Q: The target is the ribosomal processing cysteine protease Prp: MIQATFIRRKGILESVELTGHAGSGEYGFDIVCAAVSTLSMNLVNALEVLADCTVSLQMDEFDGGYMKIDLSYITNKSDEKVQLLFEAFLLGITNLAENSPEFVTAKIMTQ

The starting nanobody, numbered sequentially, is: EVQLLESGGGLVQAGDSLRLSCAASGRTLRYYVVGWFRQAPGKEREFVAAIGLFGGLTYYADSVKGRFTISRDNAKNTVYLQMNSLKPEDTAIYYCAAINDIKDDDFSTASQYQYWGQGTQVTVSS

Backbone model:
Amino acid sequence: MIQATFIRRKGILESVELTGHAGSGEYGFDIVCAAVSTLSMNLVNALEVLADCTVSLQMDEFDGGYMKIDLSYITNKSDEKVQLLFEAFLLGITNLAENSPEFVTAKIMTQ
Amino acid sequence: EVQLLESGGGLVQAGDSLRLSCAASGRTLRYYVVGWFRQAPGKEREFVAAIGLFGGLTYYADSVKGRFTISRDNAKNTVYLQMNSLKPEDTAIYYCAAINDIKDDDFSTASQYQYWGQGTQVTVSS
């Protein structure tokens, strides 16, 4: 099960933490894992290239078990471009969770 | 653990160019901000340049802007510092450093960097 936990503080998306298991490795799960990985790396790349925002990216390199994308300490985190890109990522993950609830859960923690 | 090894230093004349390399082992540099710092004898270590995760953002000290170029080649797990129009005041030991747990988006702050190479000497004469 892939778990995505978003932190929103005072209306601003500040981080996402992704955890997953190497479950069955079955056809449906492999597709969802690839989708999450692609969306996540696109977010990091787009934030840097399109929004001048270098994020903190922490990864456990074994089997993609852990990833954290963190803007909480970034000066321009509240910029319109930054938040639009992060909100688009949240939308993409939420759609995956709705369409594949056996493989993905997403929650937003508001603070 | 990422391990960093600088190379490419040497003795050159003013106006010459050098390219420094920072090769990583143990882990991929893809997920790290990488910076170059330098320390001249009797001086504090100073920021030179830094590069973001995908090479879309680069940062330079004012003293090297327009002369130095930082770049990365993730396939070779290496970051480069191309140093053009070298001056005697560029003489220093050059250190490569890396960080992935960013607490401050001012990448010129040496204390933020967790991993450091051993350094390579650059000497610019005349």

A: All structures and binding effects here are computed predictions, not measurements.

Q: Does the binder bind Prp better with N100Q and I102K in CDR3?

A: No, it is predicted to bind worse. Q100 trades a backbone hydrogen bond to target S56 for one to target L57, and rests against target Q58. K102 keeps its backbone bond to S56 but loses isoleucine's packing there, which may be the cost. The starting design remains the reference.

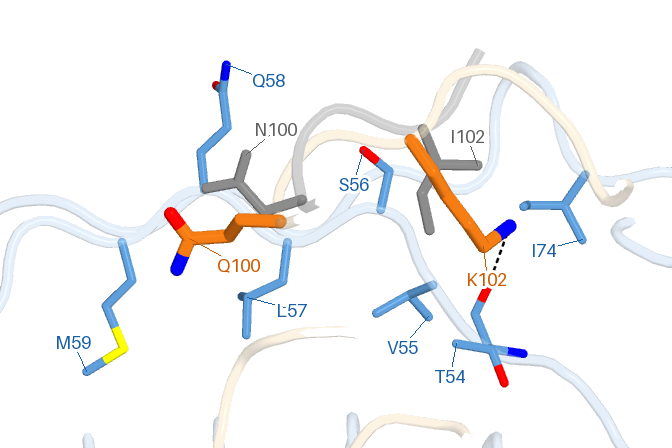
N100Q and I102K near target S56, L57 and Q58, with old side chains gray, new ones orange and target residues blue. Throughout, dashed lines are the polar contacts of just the one model drawn; the discussion ignores those that don't recur across predictions.

Q: Do G52R in CDR2 and D105S in CDR3 weaken binding?

A: Yes, predicted binding falls sharply, and no reliable pose emerges. Binder G52 lies near target E48 and T54, where arginine may not fit. Serine may be too short to reproduce D105's packing on target I74 and T75 and its hydrogen bonds to T75. Either mutation could be responsible.

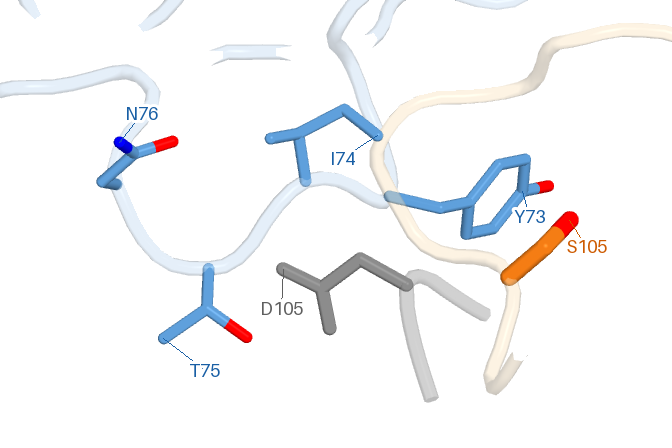
D105S overlaid on the reference pose, near target I74 and T75.

Q: Suppose I introduce Y59V in CDR2 and I102L. What happens to binding?

A: Predicted binding decreases. Binder Y59 only grazes target T54, and valine makes no lasting contact. L102 keeps isoleucine's contacts with target S56. Elsewhere, binder R27 loses its hydrogen bond to the target M59 backbone and binder L57 leaves target D52, so the cause may be indirect.

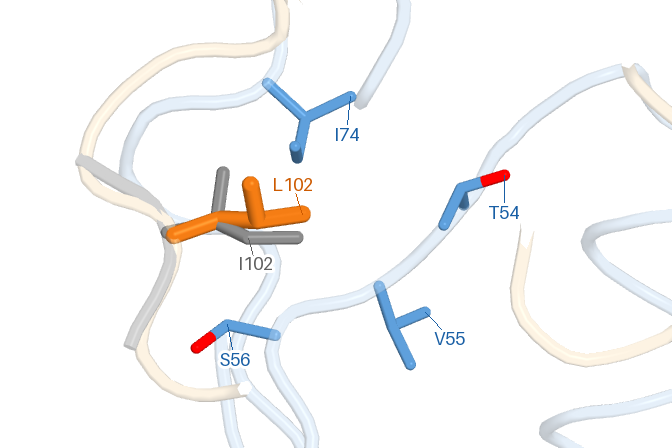
I102L near target T54, V55, S56 and I74.

Q: Does binding survive G56A in CDR2 intact?

A: Yes, and it is predicted to improve. Alanine keeps glycine's backbone hydrogen bond to target E48 and adds packing against E48 and V49. Its methyl group probably fills a small gap beside this target helix. This variant becomes the reference.

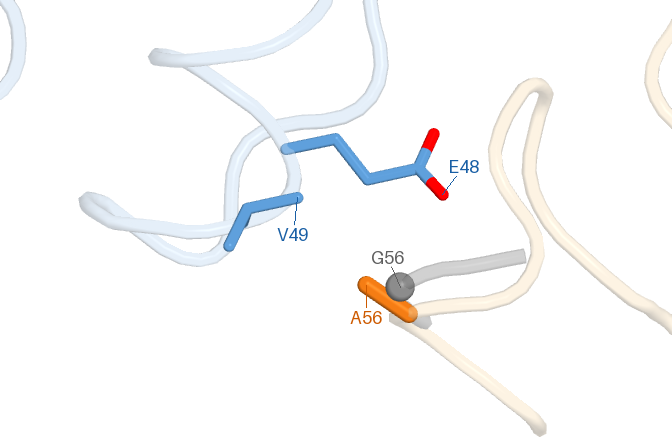
G56A beside target E48 and V49.

Q: Can you tell me whether G52S with L57I, both in CDR2, improves or worsens binding?

A: The pair improves it in the prediction. Where glycine hardly reaches the target, S52 hydrogen-bonds to E48 and packs against E48 and T54. Binder I57 keeps leucine's contacts with target D52 and C53 but leaves E48. Binder Y59 gains a hydrogen bond to T54, while A56 loses its bond to E48. A small hydroxyl plausibly suits the glutamate, though neither mutation is isolated. Both join the reference.

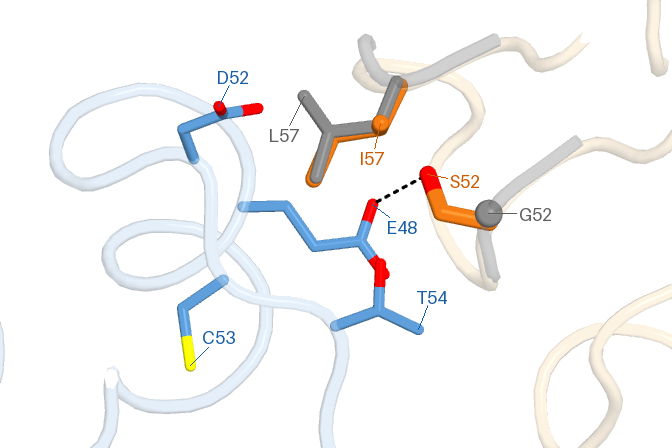
G52S and L57I near target E48, D52, C53 and T54.

Q: Does the binder do better with I102D?

A: No, it is predicted to do far worse, with no dependable pose. Isoleucine packs against target S56 while its backbone bonds to that strand residue. Aspartate probably replaces useful nonpolar contact with a charge that is costly to shield from water.

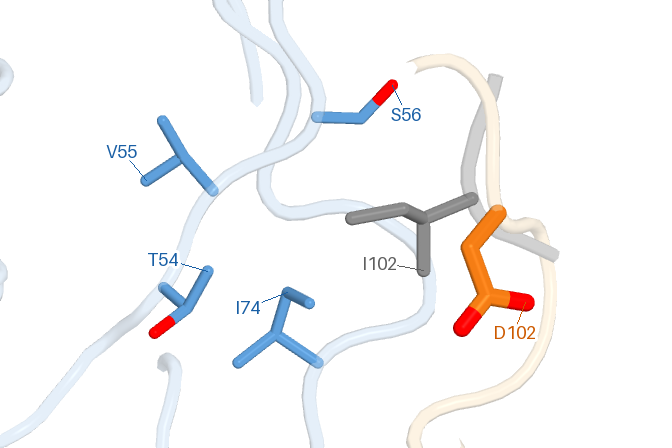
I102D near target T54, V55, S56 and I74.

Q: Do A56G and I57F weaken binding?

A: Yes, greatly, according to the prediction. G56 regains the backbone bond to target E48 but gives up alanine's packing on E48 and V49. F57 still touches target D52 and C53 and adds E48, yet binder S52 and Y59 lose their contacts with target T54. Removing the helpful methyl probably hurts, and the ring may displace its neighbours.

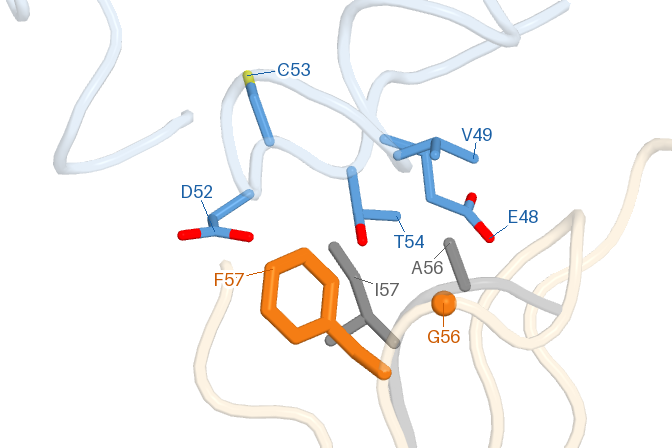
A56G and I57F near target E48, V49, D52, C53 and T54.

Q: What happens if I introduce Y31L in CDR1 and F54Y in CDR2?

A: Predicted binding drops steeply, and the binder cannot be placed reliably. Binder Y31 lies against target L57 and M59, and F54 against the helix at M41, V44, N45 and E48. Leucine may cover the strand less well than an aromatic ring, but this pair cannot separate the mutations.

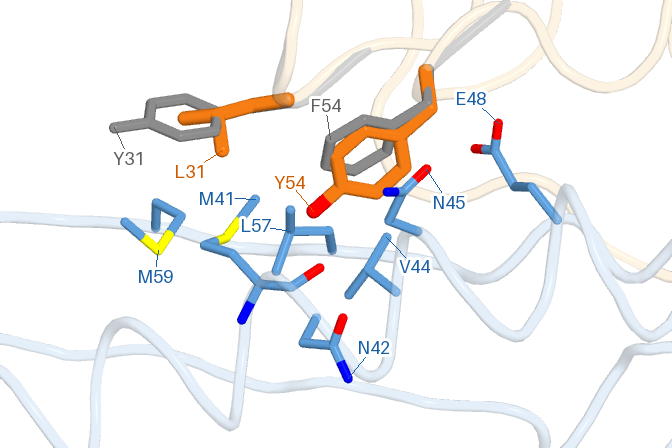
Y31L and F54Y overlaid on the reference pose, near target M41, V44, N45, L57 and M59.

Q: Does binding survive V33R in CDR1 together with S52K?

A: No, it is predicted to weaken severely, leaving no credible pose. Binder V33 skims target T54, and S52 hydrogen-bonds to target E48. Lysine could in principle pair with that glutamate, but long, positive side chains may simply be too crowded here.

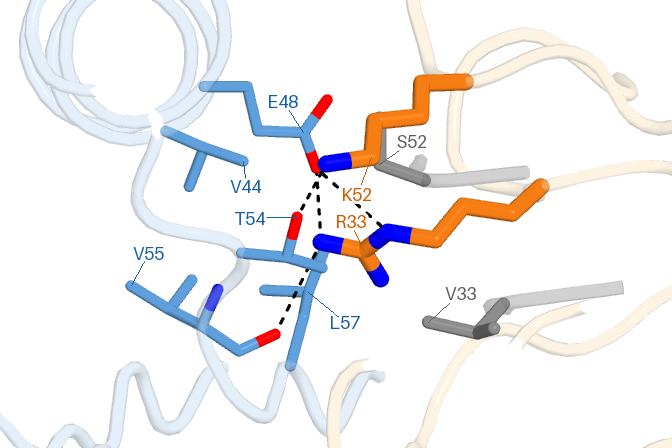
V33R and S52K near target E48 and T54.

Q: Does Y31I with Y59S improve or worsen binding?

A: It worsens predicted binding greatly, and the pose is uncertain. The binder loses the ring lying on target L57 and M59, along with the tyrosine that hydrogen-bonds to target T54. Serine has a hydroxyl too, but probably lacks the reach.

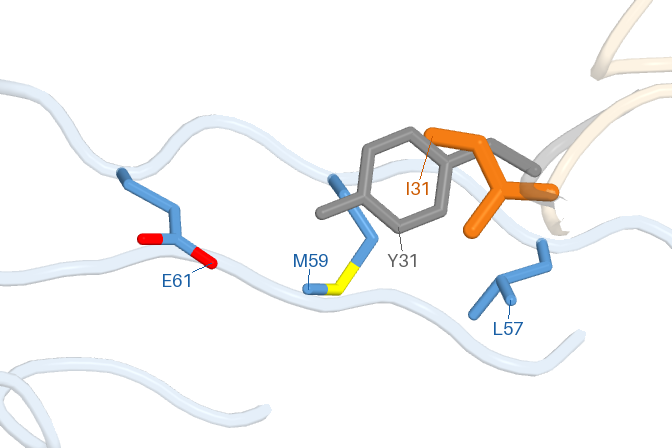
Y31I overlaid on the reference pose, near target L57, M59 and E61.

Q: Is binding better with F54Y and I57M?

A: No, it is predicted to be about the same. Binder Y54 stays on the helix but loses target M41, while M57 adds target E48 and T54 to its contacts. Binder A56 and N100 gain backbone bonds, and S52 and Y59 lose hold of T54, so the changes may cancel. Since Y54 is tolerated here, Y31L is the likelier culprit in the earlier pair. The reference is unchanged.

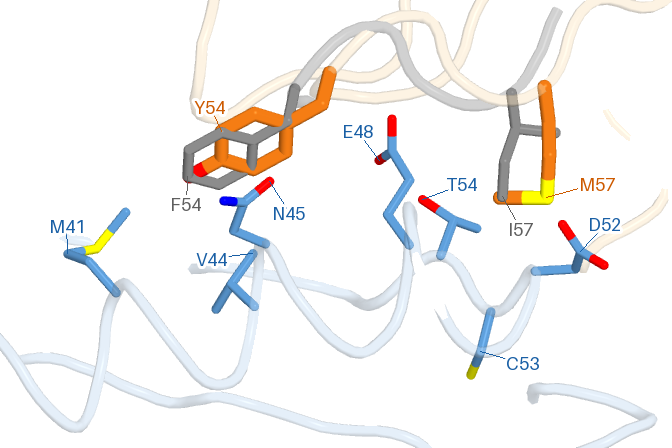
F54Y and I57M near target M41, V44, N45, E48, D52 and T54.

Q: Do I57G and D105N weaken binding?

A: Yes, the predicted loss is large. Glycine gives up the packing on target D52 and C53. N105 abandons target I74 and T75, instead touching T54 and bonding to its backbone. Binder S52, L53 and F54 also shed contacts, suggesting that both loops shift.

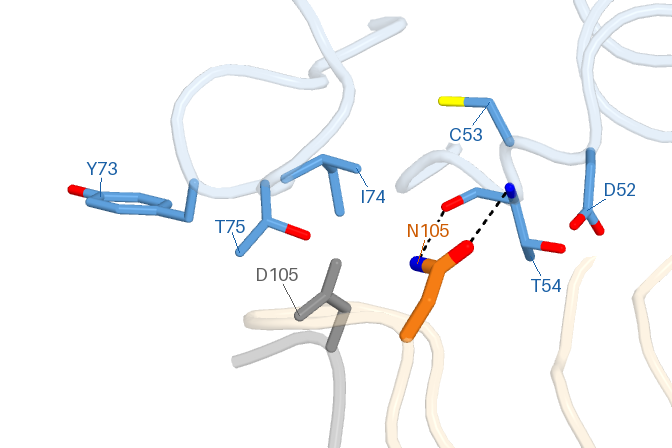
D105N near target T54, I74 and T75.

Q: Say I introduce F54T and I57D. What happens?

A: Predicted binding decreases sharply, with no trustworthy pose. Threonine offers far less surface to the target helix than phenylalanine. Aspartate puts a negative charge where isoleucine meets target D52, near E48, so repulsion may contribute.

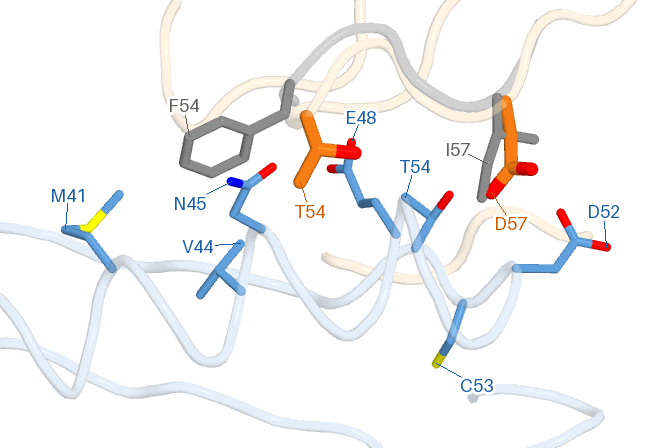
F54T and I57D overlaid on the reference pose, near target V44, N45, E48 and D52.

Q: Does binding stay intact with I57R and the CDR3 mutation K103F?

A: No, it weakens greatly in the prediction, and the placement is unreliable. Binder I57 packs against target D52 and C53, and K103 against target Y73. Arginine near an aspartate and phenylalanine near a tyrosine both sound compatible, so these contacts do not explain the result.

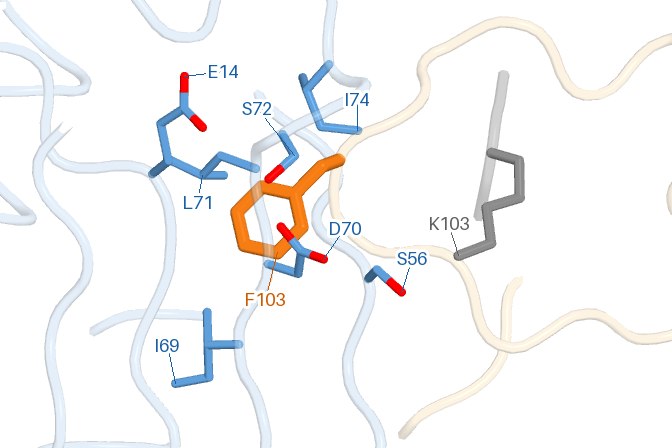
K103F overlaid on the reference pose, near target D70, L71, S72 and I74.

Q: Can you tell me whether F54N with G55H in CDR2 helps or hurts?

A: It is predicted to hurt badly, and no convincing pose is found. Both binder positions make backbone hydrogen bonds to target E48 in the reference. Asparagine removes a large nonpolar surface, and histidine may disfavor a turn that glycine adopts easily.

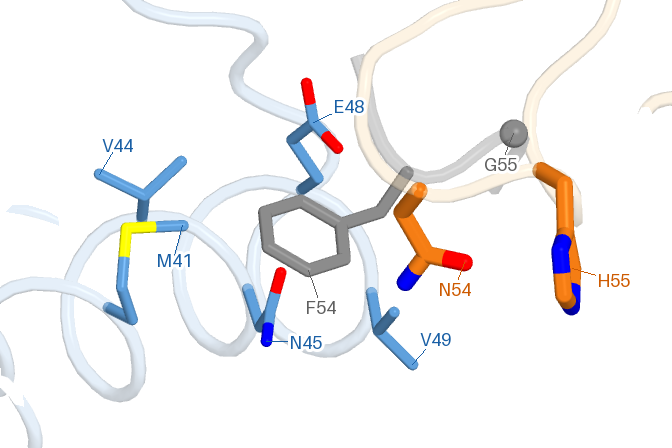
F54N and G55H near target V44, N45, E48 and V49.

Q: Does the binder bind better with R27I in CDR1 and F54L?

A: Yes, predicted binding is better. Position 27 is marginal to this interface with either side chain. L54 keeps target N45 and E48, including the backbone bond, but gives up M41 and V44. Binder T28 gains hydrogen bonds to target E61, and R30 to N45, although S52 stops packing on target T54 and D101 loses its bond to Q58. The benefit may come from CDR1 settling differently, but neither mutation can be credited alone. Both enter the reference.

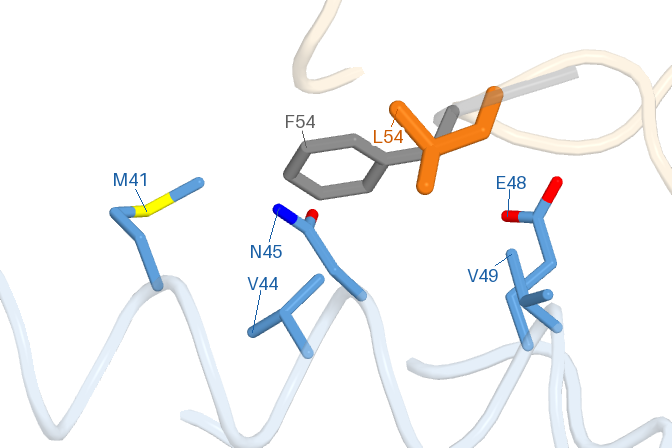
F54L near target M41, V44, N45 and E48.

Q: Does V33S weaken binding?

A: Yes, it is predicted to. Both side chains only brush target T54. However, binder N100 loses its backbone bond to target S56, and I102 shifts its packing from S56 to I74. Valine may help by supporting CDR3.

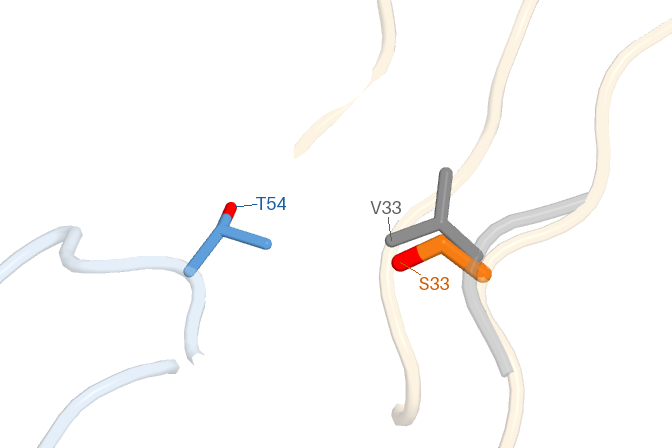
V33S beside target T54.

Q: What happens to binding with I27V and G55P?

A: It decreases steeply in the prediction, with no settled pose. Binder I27 scarcely reaches target E61, whereas the G55 backbone bonds to target E48. Proline lacks an amide hydrogen and restricts the backbone, making it the likelier cause.

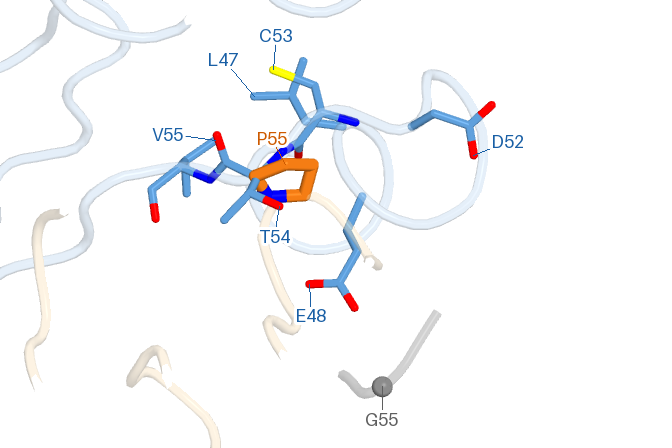
G55P overlaid on the reference pose, near target L47, E48 and D52.

Q: Does binding survive R30M in CDR1 and D101S in CDR3?

A: No, it is predicted to weaken greatly. Methionine cannot replace arginine's hydrogen bond to target N45, and serine keeps little of aspartate's contact with target Q58. Binder Y59 loses its bond to target T54, while N100 and I102 lose contacts with S56. New packing on target T54 and I74 apparently does not compensate.

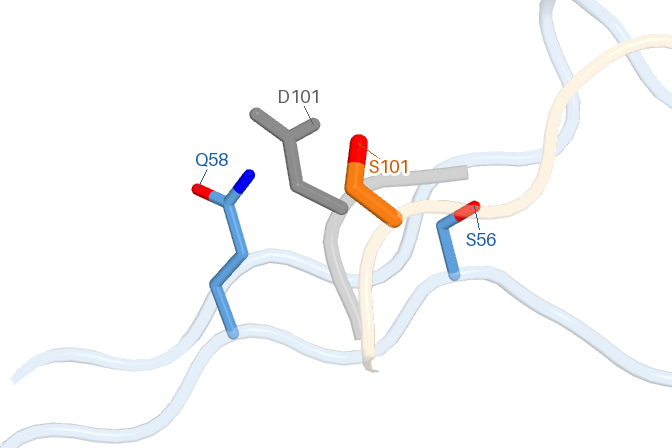
D101S near target S56 and Q58.

Q: Which design is best overall?

A: The one carrying R27I, G52S, F54L, G56A and L57I, which has a confidently modelled interface and is predicted to bind far better than the start: EVQLLESGGGLVQAGDSLRLSCAASGITLRYYVVGWFRQAPGKEREFVAAISLLGAITYYADSVKGRFTISRDNAKNTVYLQMNSLKPEDTAIYYCAAINDIKDDDFSTASQYQYWGQGTQVTVSS

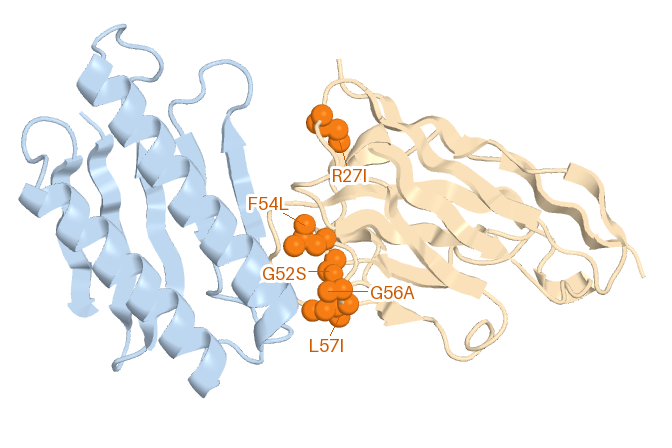
The final complex, with the target pale blue, the binder pale orange and mutated side chains as orange spheres.

Q: What does this target want from a binder?

A: The predictions favor a CDR2 whose backbone, from L53 to A56, hydrogen-bonds to target E48. Around it they favor a small hydroxyl at binder position 52, leucine or an aromatic ring at 54, glycine at 55, alanine at 56 and a medium nonpolar side chain at 57.

In CDR1, they favor T28 and R30 bonding to target E61 and N45, Y31 covering target L57 and M59, and valine at 33. Binder Y59 reaches target T54, where F107 also packs. In CDR3, they favor N100 and I102 along target S56, D101 against Q58, K103 against Y73 and D105 holding T75.

The clearest things to avoid are aspartate at binder position 102 and serine at 33. With less certainty, because the evidence comes from paired mutations, the predictions also disfavor long, positive residues at 52, small polar ones at 54, charges at 57, and replacing G55, Y31 or D105.